The target is the ubiquitin-like-conjugating enzyme ATG10 from Bursaphelenchus.

Target sequence: MKFSEEKFNHDLVEFVRKYNTSHDDNFKLILAPENPSALQSRTHSAELRTFLPLNSTPCVRLLSIVYNKIYGCPQLFFNFYSENGQLIVIDKIRQALMTPDNENFWSFISQNEHPDKGIAFYNIHPCKTVEFFDELEENVDSNTILYWLSVFGAFLGLNLEAIAS

Starting antibody Fv, with heavy (HC) and light (LC) chains each numbered sequentially: VH: QVQLQQPGAELVKPGASVKLSCKASGYTFTSYWMNWVKQRPGQGLEWIGNIDPEDGKTNYNEKFKRKATLTVDTSSSTAYMQLSSLTSDDSAVYYCVRINQGIGGSAYWGQGTLVTVSA VL: DIVMTQAAPSVSVTPGESVSISCRSSKSEDLLLQMLGLYWFLQRPGQSPQLLIYRGSKRASGVPDRFSGSGSGTAFTLRISRVEAEDVGVYYCLQHHKKLYTFGAGTKLELK

All structures and binding effects described here are computed predictions rather than measurements.

The first candidate changes W to Y at HC position 33, and its predicted target engagement is comparable to that of the starting design. In this first HC loop, both rings rest against target E137. A backbone hydrogen bond to E137 disappears, while HC Q101 gains one to target Y147. The smaller aromatic appears sufficient, and the starting design remains the current lead.

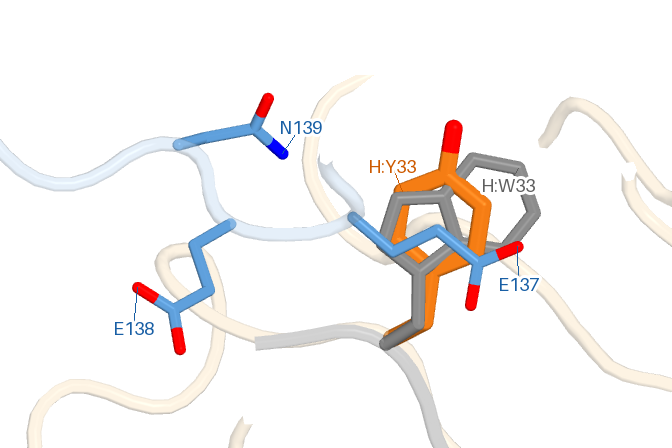
W to Y at HC position 33, with the old side chain gray, the new one orange and target E137, E138 and N139 blue. Each close-up shows one of several predicted models, with close polar atoms joined by dashes; some don't hold up in repeat predictions, and the text doesn't count them.

With M to R at LC position 35, R to Y at 55, H to Y at 97 and K to Y at 98, the modelled interaction is greatly weakened. In the lead, LC R55 hydrogen-bonds to target S150 and lies against V151, while the LC K98 backbone bonds to target E135. The candidate cannot be placed reliably on the target, so contacts offer no explanation, and it is discarded.

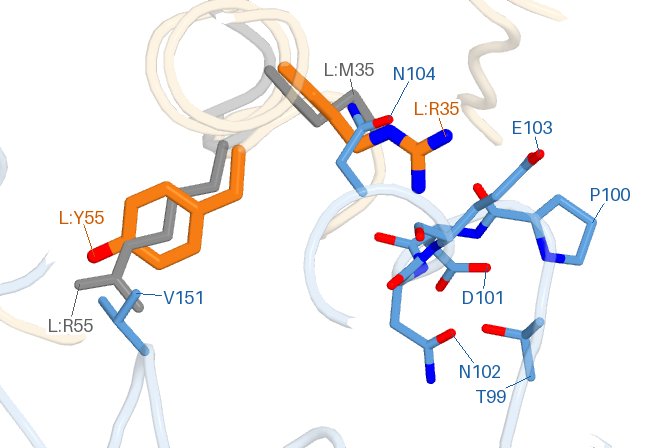
R to Y at LC position 55 and M to R at 35, overlaid on the earlier pose beside target T99 to N104 and V151.

The next candidate combines W to R at HC position 33, N to K at 50 and Q to E at 101 with D to F at LC position 30, and its predicted grip loosens sharply. HC R33 and K50 both form salt bridges with target E137, but HC E101 puts a negative charge beside that same glutamate and loses the glutamine's hydrogen bonds. LC F30 trades a salt bridge with target K128 for packing against N104 and F108. These costs may outweigh the new ion pairs, and the lead is unchanged.

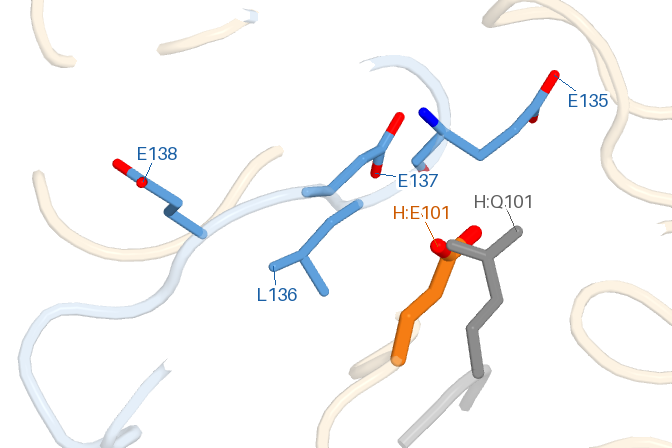
Q to E at HC position 101, beside target E135 to E138.

Changing L to M at position 33, within the first LC loop, is predicted to favor binding. Leucine contacts target E131 and F132, whereas methionine keeps F132 and reaches K128. Its longer, flexible side chain probably fits this helical surface better. Contacts also appear elsewhere, including LC H96 against target E135. This candidate becomes the current lead.

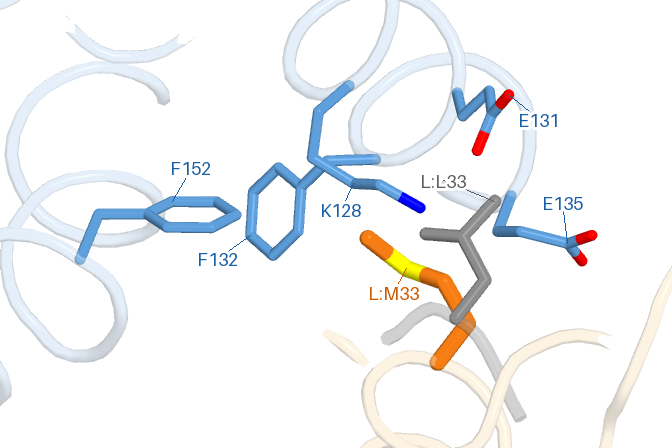
L to M at LC position 33, among target K128, E131, F132, E135 and F152.

For G to L at HC position 102, together with L to P at LC position 31, M to L at 33 and H to G at 96, computed engagement falls far below the current lead. HC L102 reaches target Y147, but LC G96 loses the histidine's packing and its hydrogen bond to target E137, and LC P31 only grazes target N104. The set also reverses the favorable methionine mutation, so several losses probably add up. None of it is kept.

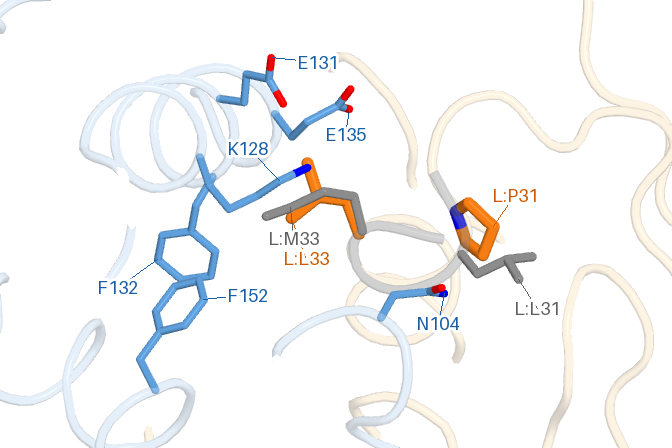
M to L at LC position 33 and L to P at 31, near target N104, K128, E131, F132 and E135.

In the candidate carrying G to F at HC position 102, with L to F at LC position 36, S to N at 57 and K to R at 99, the predicted interaction is much weaker. HC F102 lies against target E138, S142 and Y147, and LC F36 keeps the leucine's partners. LC R99 loses a backbone hydrogen bond to target E135, and LC M33 leaves target K128. The added bulk may disturb the fit, though no single cause is isolated, and the lead stands.

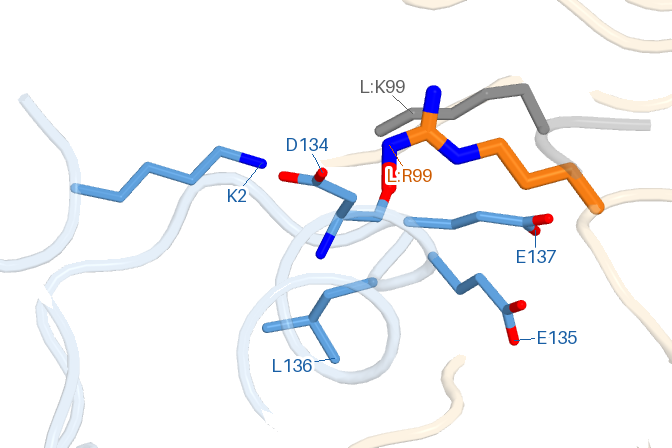
K to R at LC position 99, near target K2 and D134 to E137.

With D to T at HC position 52, R to Y at LC position 55 and S to V at LC position 57, the modelled grip loosens greatly. LC V57 finds target F155, but HC T52 loses the aspartate's hydrogen bond to target N139. LC Y55 still covers target V151 without bonding to S150. The new nonpolar contact seems a poor exchange for these bonds, and the candidate is dropped.

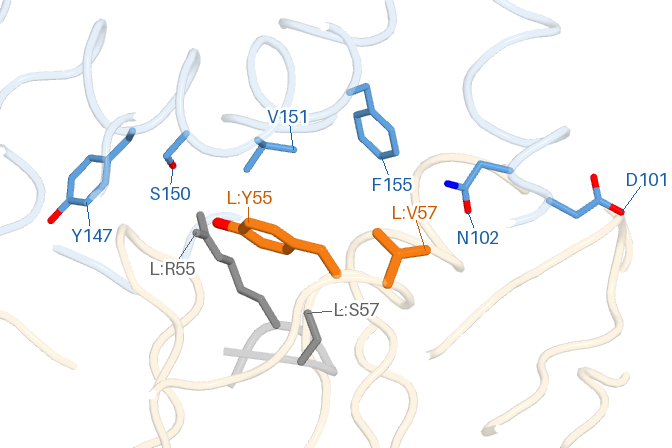
R to Y at LC position 55 and S to V at 57, near target D101, S150, V151 and F155.

Introducing N to A at HC position 50, with S to N at LC position 57 and Y to I at LC position 101, strongly disfavors predicted binding. HC N50 and LC Y101 each hydrogen-bond to target E137, which neither nonpolar replacement can do. LC N57 gains a bond to target D101, but the binder shifts and loses backbone bonds to target N139. Depriving E137 of two polar partners is a plausible cause, and the lead is retained.

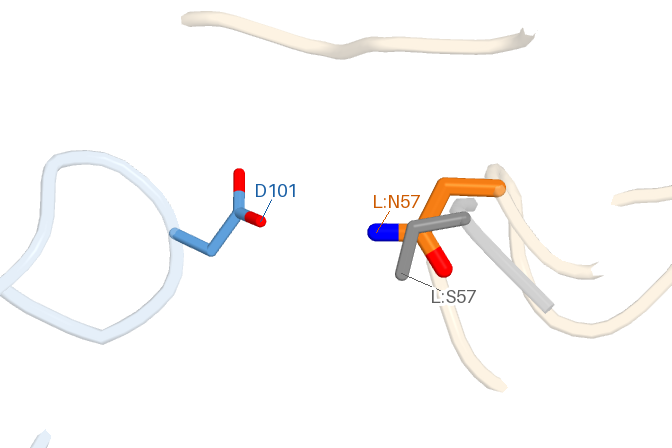
S to N at LC position 57, beside target D101.

For N to L at HC position 100, I to V at HC position 103 and L to F at LC position 32, computed engagement improves on the current lead. Where LC L32 touched target F155, LC F32 sits among target F105, F108, V151 and F152, a hydrophobic cluster that should suit an aromatic ring. In the third HC loop, L100 meets target N139 and V140, and the HC V103 backbone bonds to target D141. The binder also repositions, so credit cannot be apportioned. All three mutations enter the current lead.

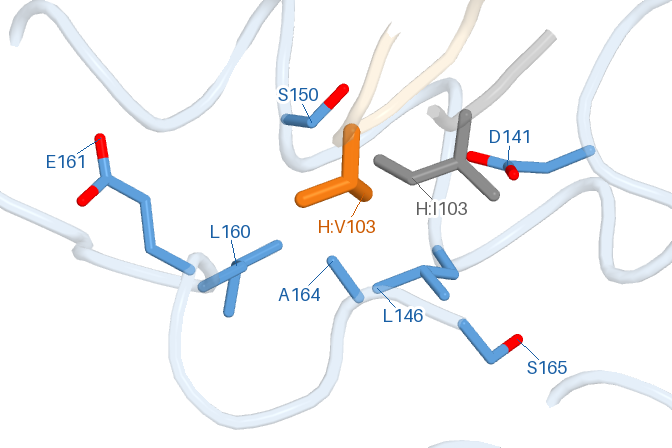
I to V at HC position 103, near target D141, L146, S150 and A164.

In the candidate with W to Y at HC position 33, L to R at HC position 100 and L to P at LC position 31, the predicted interaction is essentially preserved. HC R100 exchanges the leucine's packing for a salt bridge with target E138, and HC Y33 settles on target E137 as the pose changes. LC position 31 remains marginal to the interface. Gains and losses apparently balance, and the lead is not replaced.

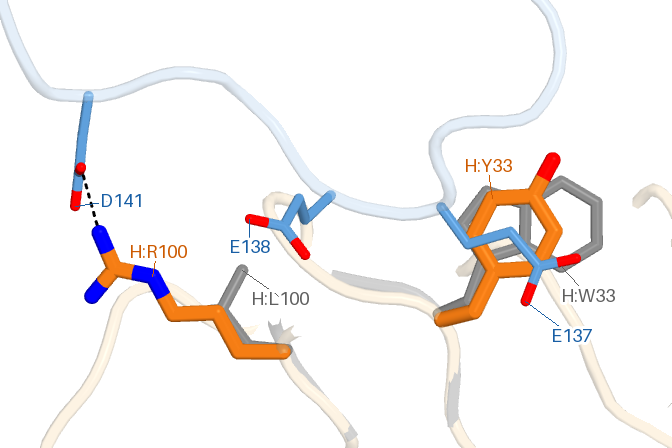
L to R at HC position 100 and W to Y at 33, near target E137, E138 and D141, with the old binder overlaid on the new pose.

With D to N at HC position 52 alone, the modelled grip loosens. Neither residue holds a stable contact with the target from this site in the second HC loop, so the effect appears indirect. Elsewhere, HC Q101 loses its hold on target E137, and HC V103 its backbone bond to target D141. The lead keeps its aspartate.

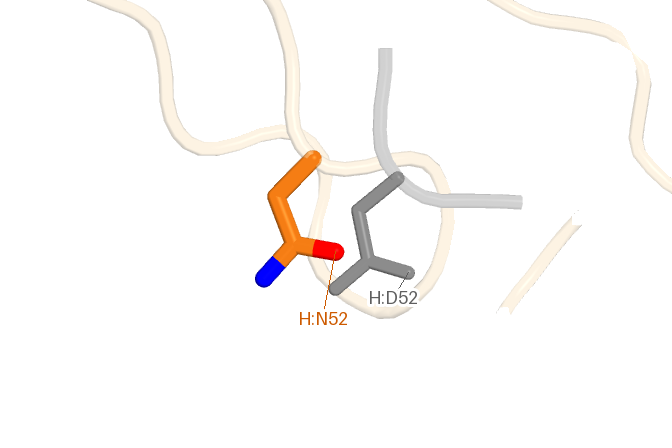
D to N at HC position 52, with no target residue near enough to draw.

Changing Y to I at position 39, in the first LC loop, is predicted to disfavor binding. The tyrosine both rests against target E137 and hydrogen-bonds to it, whereas the shorter, nonpolar isoleucine does neither. The binder moves and loses several contacts with target N139, suggesting that the tyrosine helps to anchor this loop of the target. The mutation is rejected.

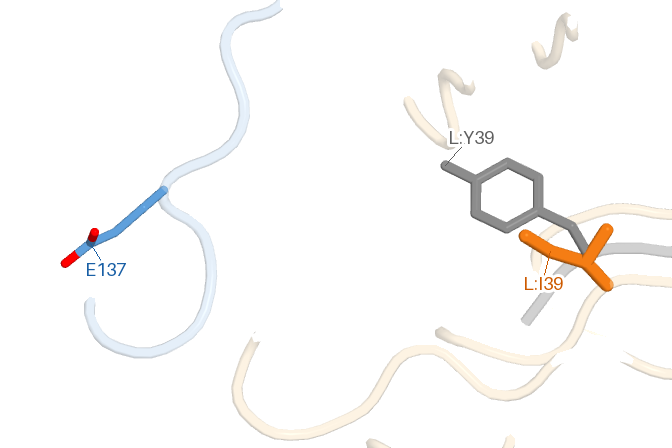
Y to I at LC position 39, beside target E137.

For Y to L at HC position 32, Q to R at HC position 101 and R to I at LC position 55, predicted engagement is greatly reduced. HC Q101 bonds to target E137 and Y147 and, through its backbone, to N139 and D141. Arginine only brushes this region despite its complementary charge, perhaps because it is too long. LC I55 also forfeits the bonds to target S150, and the pose changes. The lead stays in place.

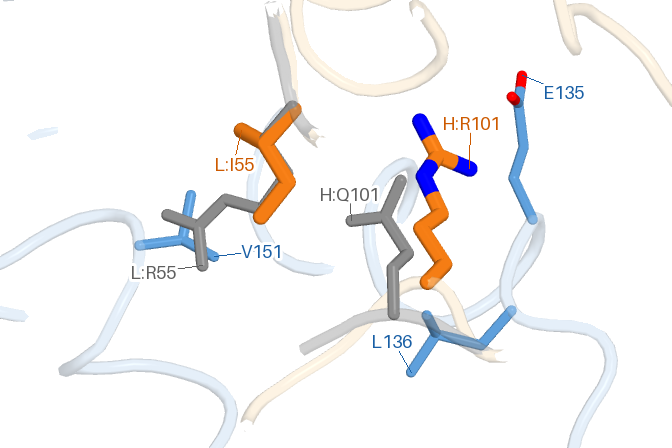
Q to R at HC position 101 and R to I at LC position 55, near target E135, L136 and V151, with the old binder overlaid on the new pose.

With Q to I at HC position 101 and G to T at 102, plus L to H at LC position 36 and R to F at 55, the computed interaction is severely weakened. The mutations remove the hydrogen-bonding side chains of HC Q101 and LC R55 and put a polar ring where LC L36 met target F132 and V151. No dependable pose emerges to test these explanations, and the candidate is set aside.

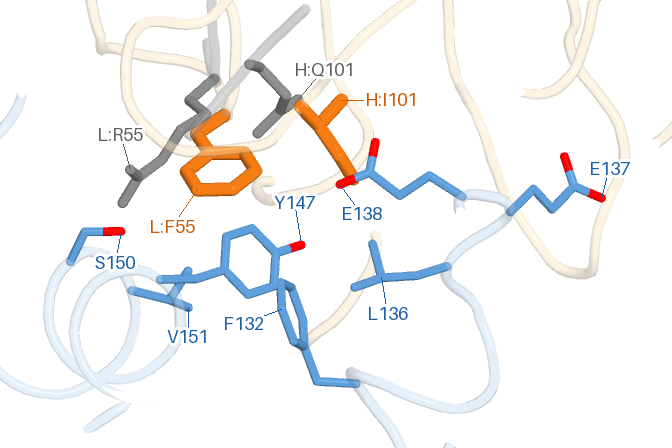
Q to I at HC position 101 and R to F at LC position 55, with target F132, L136 to E138, Y147, S150 and V151.

Combining D to N at HC position 52, L to R at 100 and G to F at 102 with H to Y at LC position 97 tightens the predicted grip. In a shifted pose, HC R100 forms a salt bridge with target E138, and HC F102 lies against target F132, L136 and Y147, where glycine offered no side chain. HC N52 and LC Y97 make little or no contact. The phenylalanine plausibly helps, but it occupied a different site in an earlier, much poorer candidate, so its value may depend on context. All four mutations are carried forward.

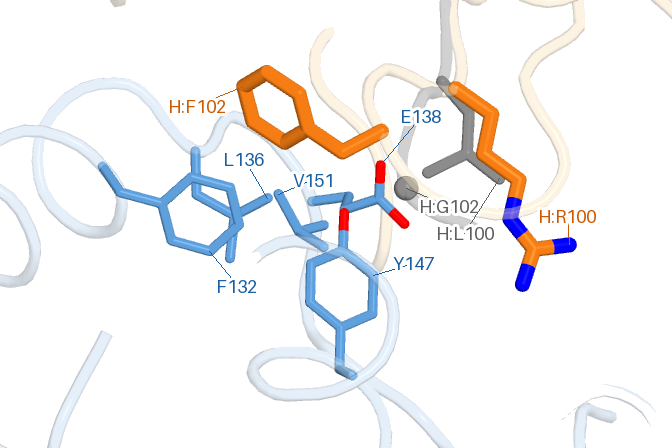
G to F at HC position 102 and L to R at 100, near target F132, L136, E138 and Y147, with the old binder overlaid on the new pose.

This candidate is the best overall, with predicted binding far better than that of the starting design. It differs from the start in carrying HC N52, R100, F102 and V103, and LC F32, M33 and Y97.

Final sequence: VH: QVQLQQPGAELVKPGASVKLSCKASGYTFTSYWMNWVKQRPGQGLEWIGNINPEDGKTNYNEKFKRKATLTVDTSSSTAYMQLSSLTSDDSAVYYCVRIRQFVGGSAYWGQGTLVTVSA VL: DIVMTQAAPSVSVTPGESVSISCRSSKSEDLFMQMLGLYWFLQRPGQSPQLLIYRGSKRASGVPDRFSGSGSGTAFTLRISRVEAEDVGVYYCLQHYKKLYTFGAGTKLELK

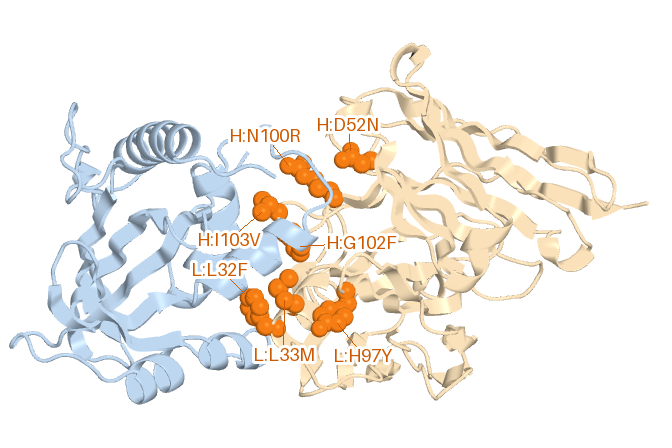
The final complex, with the target pale blue, the binder pale orange and side chains that differ from the start as orange spheres.

The predictions favor a binder that meets the target's acidic stretch from E135 to D141 with well-placed hydrogen bonds. Target E137 is central, taking polar partners at HC N50, HC Q101 and LC H96 and an aromatic ring at HC position 33, while HC R100 can pair with target E138. Tyrosine is also preferred to isoleucine at LC position 39. The neighboring hydrophobic surface, including target F108, F132, Y147 and V151, suits aromatics at LC position 32 and HC position 102, methionine at LC position 33, and aliphatic residues at LC position 36 and HC position 103.

The predictions argue against stripping polar partners from target E137, placing an acid beside it, or assuming that added positive charge is enough. Every candidate that replaces HC Q101 or LC R55 fares far worse, so both are best retained, although neither is mutated alone.